# A nanobody against a molybdenum-pterin binding domain

The surface that this nanobody covers is mostly helical. It offers a patch of tyrosines and alanine bordered by acidic residues, and beside it a stretch of helix bearing exposed arginines. The segment near the start of the chain runs along one edge. This surface belongs to the target, a molybdenum-pterin binding domain from Aquificota.

Target sequence: MKVRYKVWLEKDGEPIISEGKYRLLKAIEREGSIVKAAESLGISYKRAHSQIKAIEERLGRVIIERRRRRGACLTEEGKRLINEYEAVAKEFDRLASRLNTLQSEK

Starting nanobody (VHH): QLQLVESGGGLVQAGGSLRLSCTASGSVTSMGWFRQGPGKEREFVAYISDDGRYIYYADSVKGRFTISRDNAKNTLYLQMNSLKSEDTAVYYCAANEFFNSGTQVWGKGTRVTVSS

Folding the sequences together gives this model.
């Protein structure tokens, strides 16, 4: 048996960011483009755009900044959001990894 | 594809010391050491979290072995002191990836032989 986990952050009862949205924002940061980020994740641009809009509406902050030639990057708020999610998710990941590793001791 | 490469195994006299290393080819989170002695099942040796805050040892090695990591070099270490014949085994490096804590990647192992 292996331990798995799911983590999402909420604000005022609204879900803001989960693993899927975290992966999208990280991909945008890496690729500098929403189109390329969506391609790397195997989702449509329309779906990626809708996920970004949902985050921004629920958060009340802009998290993506458009650049020239269809480029995009994270705003400071966007960087803060992914860093916060990552810090929390890593705590759960550490626990799951420890539990899964120590199961082999019997 | 993530790969782990162990080194530092060899022949050493009882009471001696050895330092094992394991280098990961990509991003890892938790890492650990396991070993398999002759005719035995693979057993846990030591564990270290990605940030080094959580360290755990098997009772059989506490006080003699020290696990550490250098995240800048993506490298895991095992300092083995006061070696005993029962420490003779193939030592395996294991690691997890972020969001994949249920599946470990394993190295090919490095052999440690402790002679009397």

Residues are numbered sequentially along each chain, not by an antibody scheme. Every structure and outcome described here comes from computational prediction, and none has been measured.

In the starting model, binder F98 and F99 lie on the patch formed by target Y5, Y22, Y85 and A89. Binder S49, D50, D51 and Y54 gather around target R94, while binder F44, Y47 and Y56 cover target R98, T101 and L102 further along. Each step makes a change to the parent, the best design so far, and is judged against it.

## 1. G102Q

The binder change G102Q is expected to help. Glycine, with no side chain, only grazes target K2 and N100, whereas glutamine reaches out to rest against K2. The gain plausibly comes from covering this exposed edge with a side chain that is also comfortable in water. The design carrying Q102 becomes the parent.

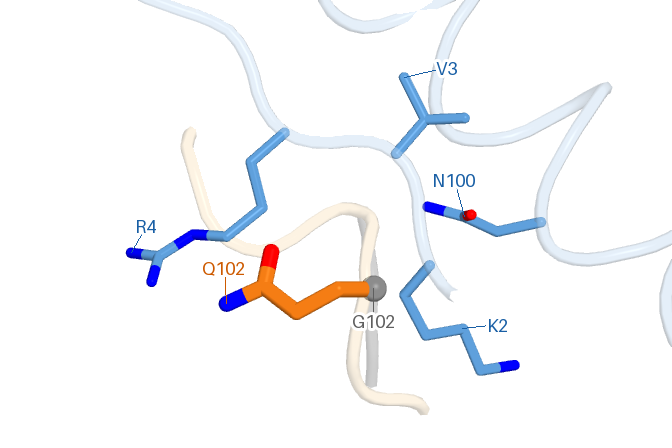
The change G102Q is shown with the old residue in gray, the new side chain in orange and target K2, V3, R4 and N100 in blue. Each close-up shows one of several predicted models, with close polar atoms joined by dashes; the description keeps to bonds found in a majority of the models.

## 2. F99H

With F99H, the modelled interface deteriorates sharply. Binder F99 nestles among target Y5, E19, Y22, Y85 and A89, and its backbone forms a hydrogen bond to target D93. The histidine variant cannot be placed reliably on the target. Its smaller, more polar ring probably suits this largely hydrophobic patch poorly, and F99 stays.

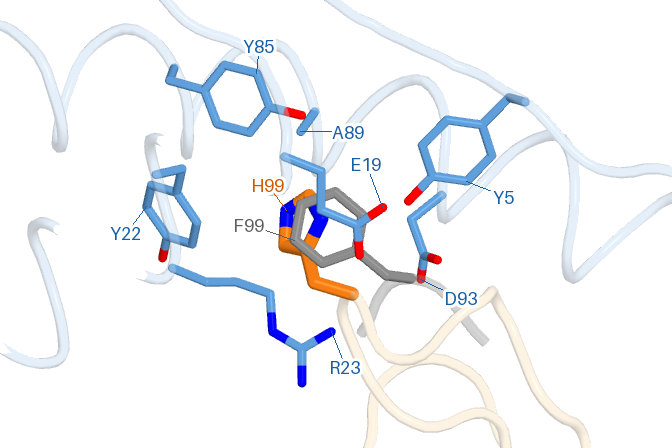
F99H is shown among target Y5, E19, Y22, Y85, A89 and D93.

## 3. F98Y

F98Y is expected to hurt badly. In the parent, binder F98 lies against target Y22, A89, K90 and D93, but with tyrosine no dependable binding arrangement emerges. The only addition is a hydroxyl group, which may lack either room or a hydrogen-bonding partner. The parent keeps F98.

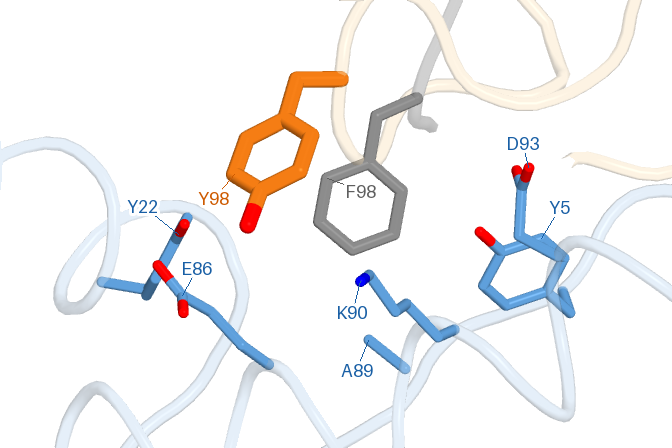
F98Y is shown beside target Y22, E86, A89, K90 and D93.

## 4. S49Q

The modelled interface deteriorates greatly on making S49Q. Like serine, the glutamine touches target R94, and it adds a hydrogen bond to target R98. Elsewhere, however, binder Y54 loses its contact with target R94, and binder F99 its contact with target Y5. The longer side chain may shift the whole nanobody, at a cost that the new bond cannot repay. S49 is retained.

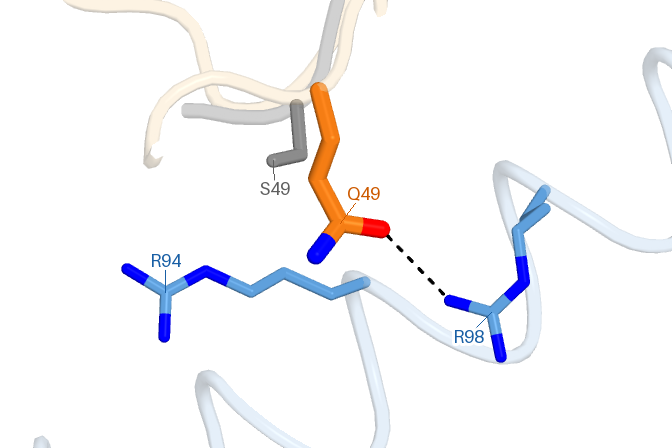
S49Q is shown with target R94 and R98.

## 5. N96D

Changing the binder by N96D is expected to hurt severely. N96 only brushes target S97 and T101, yet the aspartate variant yields no trustworthy model of the complex. Such light contacts do not explain the result. A charge may be costly in this position, or the amide may help shape the binder's own loop. The change is discarded.

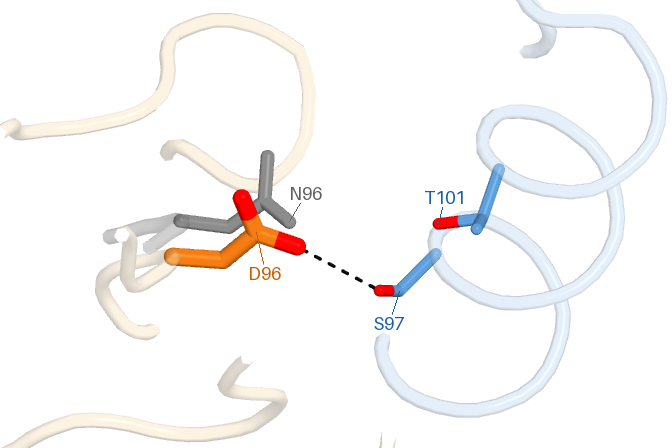
N96D is shown near target S97 and T101.

## 6. R53G

After R53G, the modelled interface deteriorates markedly. Binder R53 forms a salt bridge with target E91, although it also sits near the like charge of target R94. With glycine, the nanobody's placement becomes uncertain. Losing the bridge, perhaps along with some loop rigidity, appears to outweigh any relief from repulsion, so R53 remains.

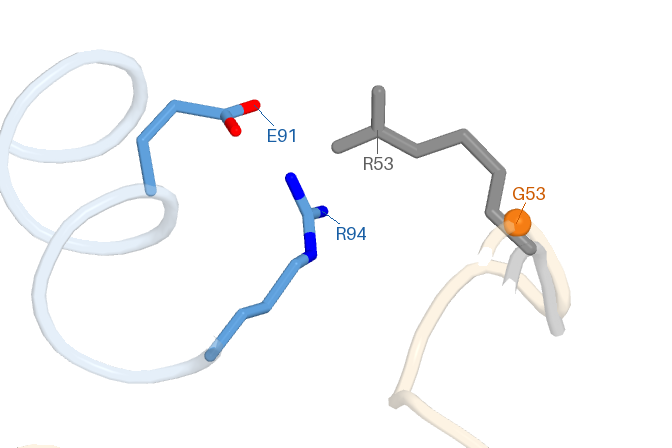
R53G is shown with target E91 and R94.

## 7. Y54D

With Y54D, the modelled interface improves. The binder's tyrosine leans on target R94 and R98, whereas aspartate makes only glancing contact with R94, so direct contacts do not account for the gain. A negative charge near these arginines may be favorable even without a salt bridge, since electrostatic attraction acts at a distance. D54 joins Q102 in the new parent.

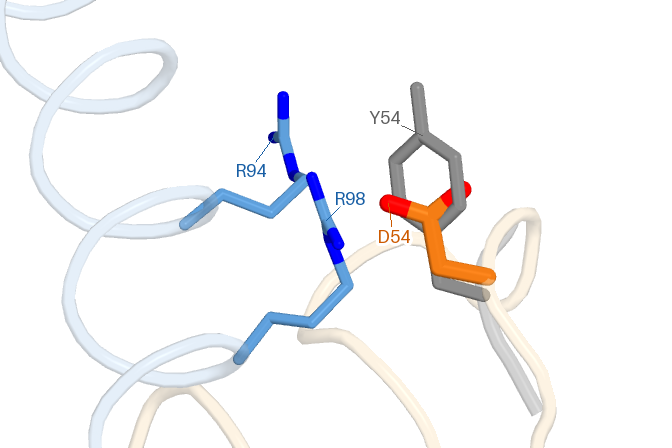
Y54D is shown beside target R94 and R98.

## 8. F99N

F99N is expected to hurt a great deal. The parent's ring spans target Y5, Y22, Y85 and A89, while the asparagine variant finds no convincing position on the target. A short, polar amide is presumably a poor substitute for that broad nonpolar surface. The parent is unchanged.

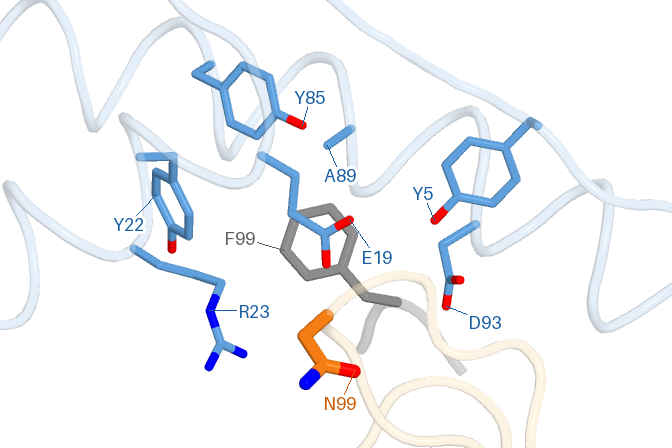
F99N is shown among target Y5, E19, Y22, Y85 and A89.

## 9. Q102G

Restoring the starting residue by Q102G makes the modelled interface deteriorate. In this parent, binder Q102 rests on both target K2 and R4, while glycine scarcely reaches target K2 and N100. A hydrogen bond appears between binder T29 and target D93 but evidently does not compensate. Glutamine is thus preferred to glycine with or without binder D54, and it stays.

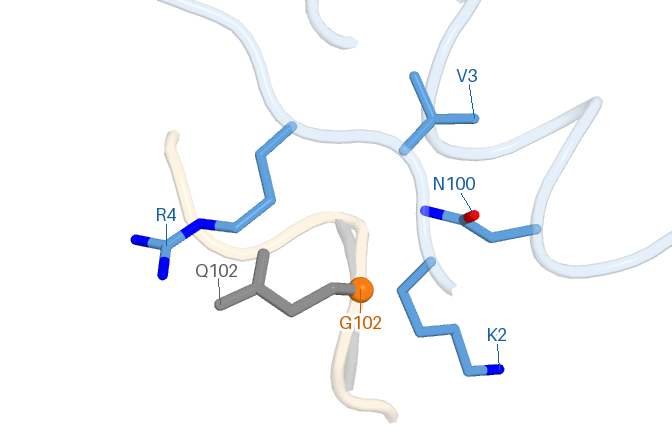
Q102G is shown near target K2, V3, R4 and N100.

## 10. D51G

The change D51G is expected to hurt substantially. Binder D51 lies against target R94 and forms a salt bridge with it, and without this side chain the prediction settles on no reliable complex. The lost charge pair is a likely cause, although glycine may also loosen the loop. D51 is kept.

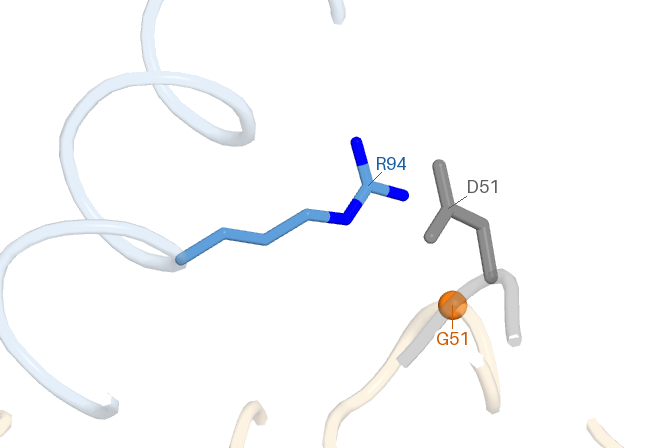
D51G is shown with target R94.

## 11. F99Y

Under F99Y, the modelled interface deteriorates steeply. Tyrosine preserves the ring that meets target Y5, Y22, Y85 and A89 in the parent, yet the variant cannot be positioned with confidence. Aromatic character alone seems insufficient: the added hydroxyl may crowd the site or be costly to bury. The parent retains F99.

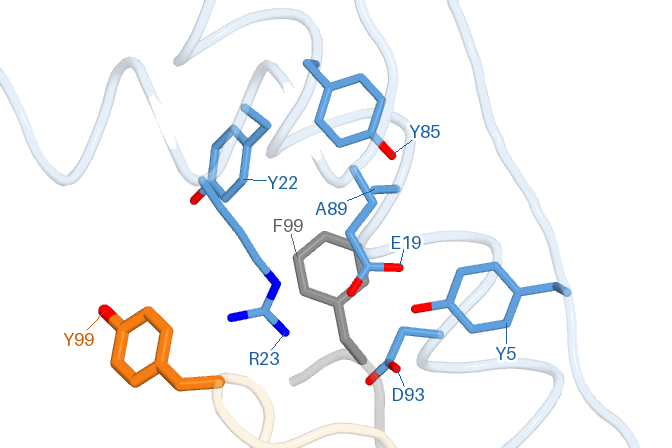
The F99Y variant is laid onto the parent's pose, among target Y5, E19, Y22, Y85 and A89.

## 12. Q102H

Q102H leaves the modelled interface about as good as before. Glutamine contacts target K2 and R4, while histidine keeps only the R4 contact. Another polar side chain can apparently serve at this edge without reproducing every contact. With no clear gain, the parent keeps Q102.

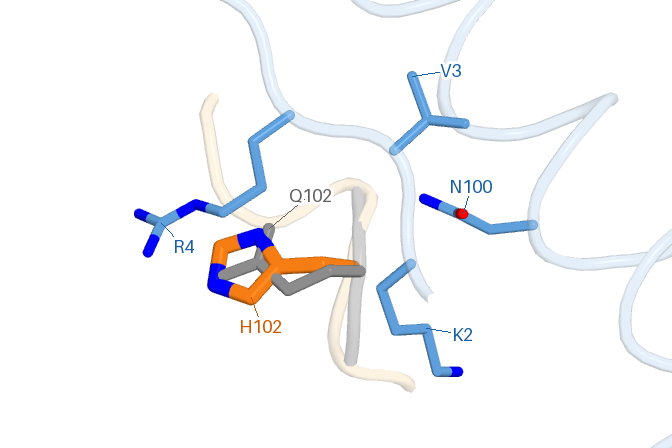
Q102H is shown beside target K2, V3, R4 and N100.

## 13. S101N

S101N is expected to hurt considerably. Binder S101 fits against target A96 and S97, with a backbone hydrogen bond to target N100. Asparagine merely skims these residues and target V3, Y5 and D93. Further away, binder Y47 loses its hydrogen bond to the backbone of target R98, and binder D51 no longer presses against target R94. The larger side chain probably prevents a close approach, and S101 stays.

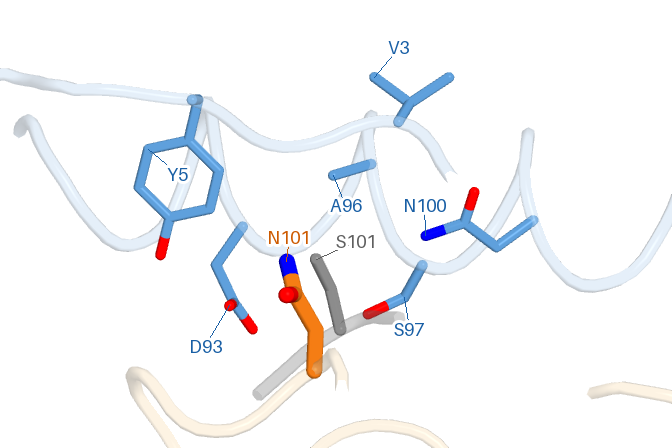
S101N is shown with target V3, Y5, D93, A96, S97 and N100.

## 14. F99S

The modelled interface deteriorates heavily with F99S. The parent's extensive contact with the target's tyrosine patch gives way to a complex too uncertain to interpret. Serine is small and polar, and would presumably leave most of the ring's space empty. The change is not carried forward.

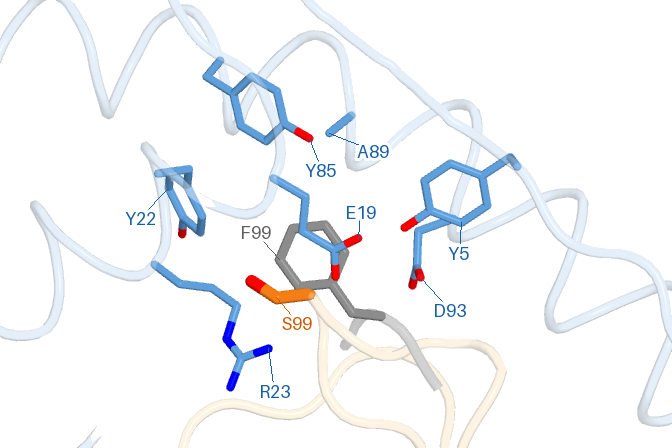
F99S is shown among target Y5, E19, Y22, Y85 and A89.

## 15. Q102L

The change Q102L is expected to hurt. Leucine touches target K2 and R4 just as glutamine does, so the contacts alone do not separate them. A purely nonpolar side chain may be less suited to the company of these charged residues than one able to form hydrogen bonds. Q102 remains in the parent.

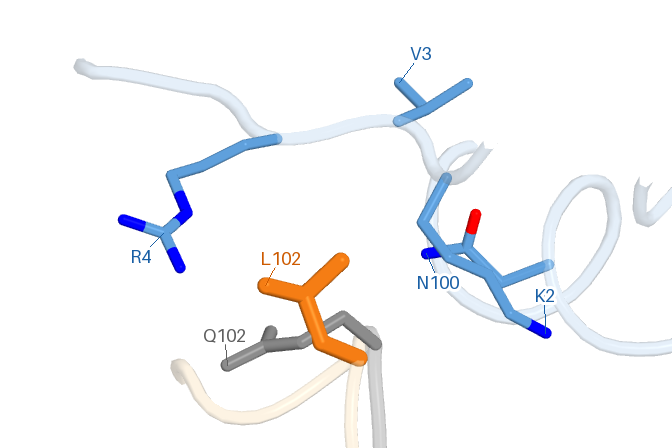
Q102L is shown near target K2, V3, R4 and N100.

## 16. Q102Y

With Q102Y, the modelled interface essentially holds steady. Tyrosine, like glutamine, lies against target K2 and R4. Taken with histidine and leucine, this suggests that the position accepts varied shapes but prefers a side chain with a polar group. The parent stays as it is.

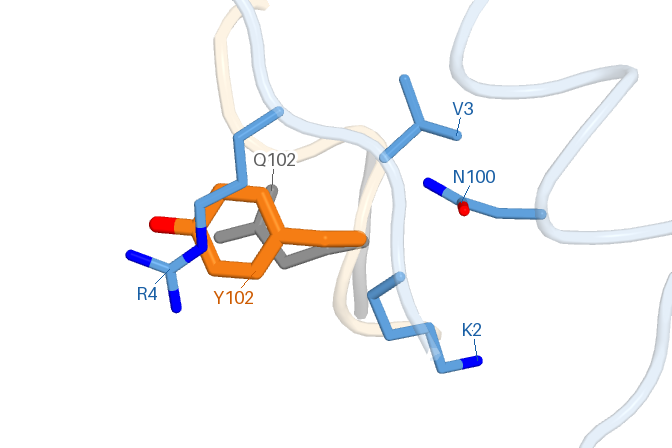
Q102Y is shown beside target K2, V3, R4 and N100.

## 17. F99V

F99V is expected to hurt greatly. Phenylalanine reaches target Y5, E19, Y22, Y85 and A89, whereas the valine variant has no well-defined place on the target. Valine is hydrophobic, but it is short and branches next to the backbone, so it probably cannot fill the site. F99 is retained.

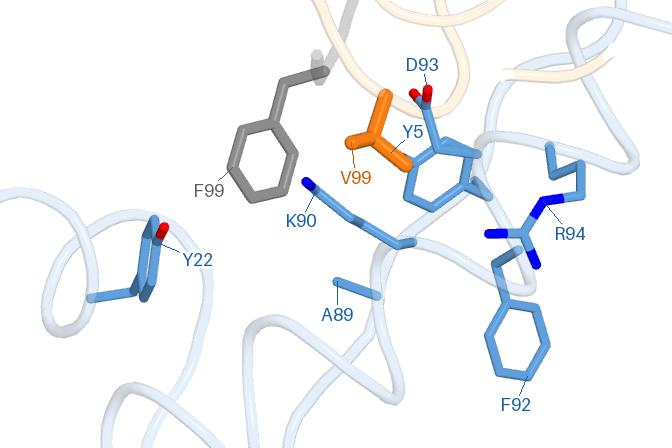
The F99V variant is laid onto the parent's pose, near target Y5, Y22, A89, F92 and D93.

## 18. F99M

On making F99M, the modelled interface deteriorates, though less than with the other replacements at this position. Methionine keeps the contacts with target E19, Y22 and Y85 and the backbone hydrogen bond to target D93, but gives up target Y5 and A89. Packing is also lost between binder Y47 and target S97, and between binder D51 and target R94. A long, flexible, nonpolar side chain seems to imitate the ring only in part. The parent keeps F99.

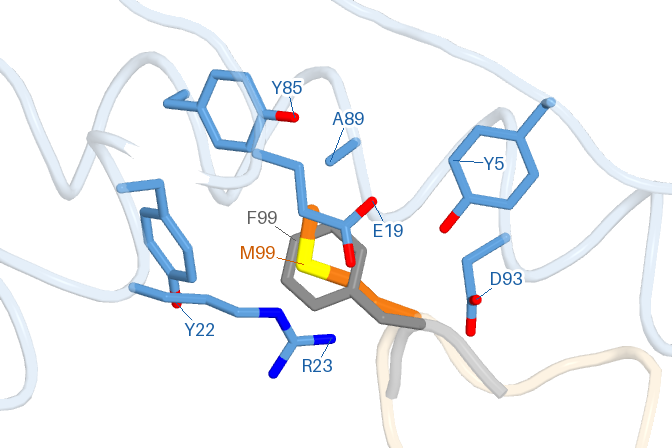
F99M is shown among target Y5, E19, Y22, Y85, A89 and D93.

## The resulting design

The best design overall is the parent established in step 7, carrying G102Q and Y54D. Its modelled interface improves greatly on that of the starting nanobody, and the predicted arrangement is of moderate confidence.

Final sequence: QLQLVESGGGLVQAGGSLRLSCTASGSVTSMGWFRQGPGKEREFVAYISDDGRDIYYADSVKGRFTISRDNAKNTLYLQMNSLKSEDTAVYYCAANEFFNSQTQVWGKGTRVTVSS

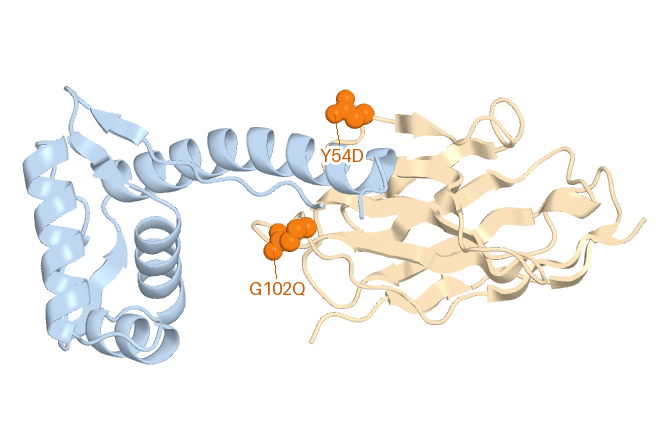
The whole final complex is shown with the target in pale blue, the binder in pale orange and the side chains introduced by G102Q and Y54D as orange spheres.

## What this target wants from a binder

The predictions favor a pair of phenylalanines at binder positions 98 and 99, laid over the patch around target Y22 and A89. Neither tolerates the extra hydroxyl of tyrosine. At 99, polar or short side chains fare very poorly, and methionine is only a partial substitute.

Around target R94, the models favor complementary charge. Binder D50 and D51 pair with that arginine, binder R53 pairs with target E91, and aspartate is preferred to tyrosine at binder position 54. Glycine at binder position 51 or 53 is expected to hurt badly. Binder F44, Y47 and Y56 cover the adjoining stretch of helix, although no step tests them.

At the edge formed by target K2 and R4, the predictions favor a binder side chain at 102 with both reach and polarity. Glutamine, histidine and tyrosine do about equally well, while glycine and leucine fall short.

Finally, the models favor keeping the small serines at binder positions 49 and 101 and the neutral asparagine at 96. The changes to avoid here are aspartate at 96 and larger amides in place of the serines, which cost contacts elsewhere in the modelled interface.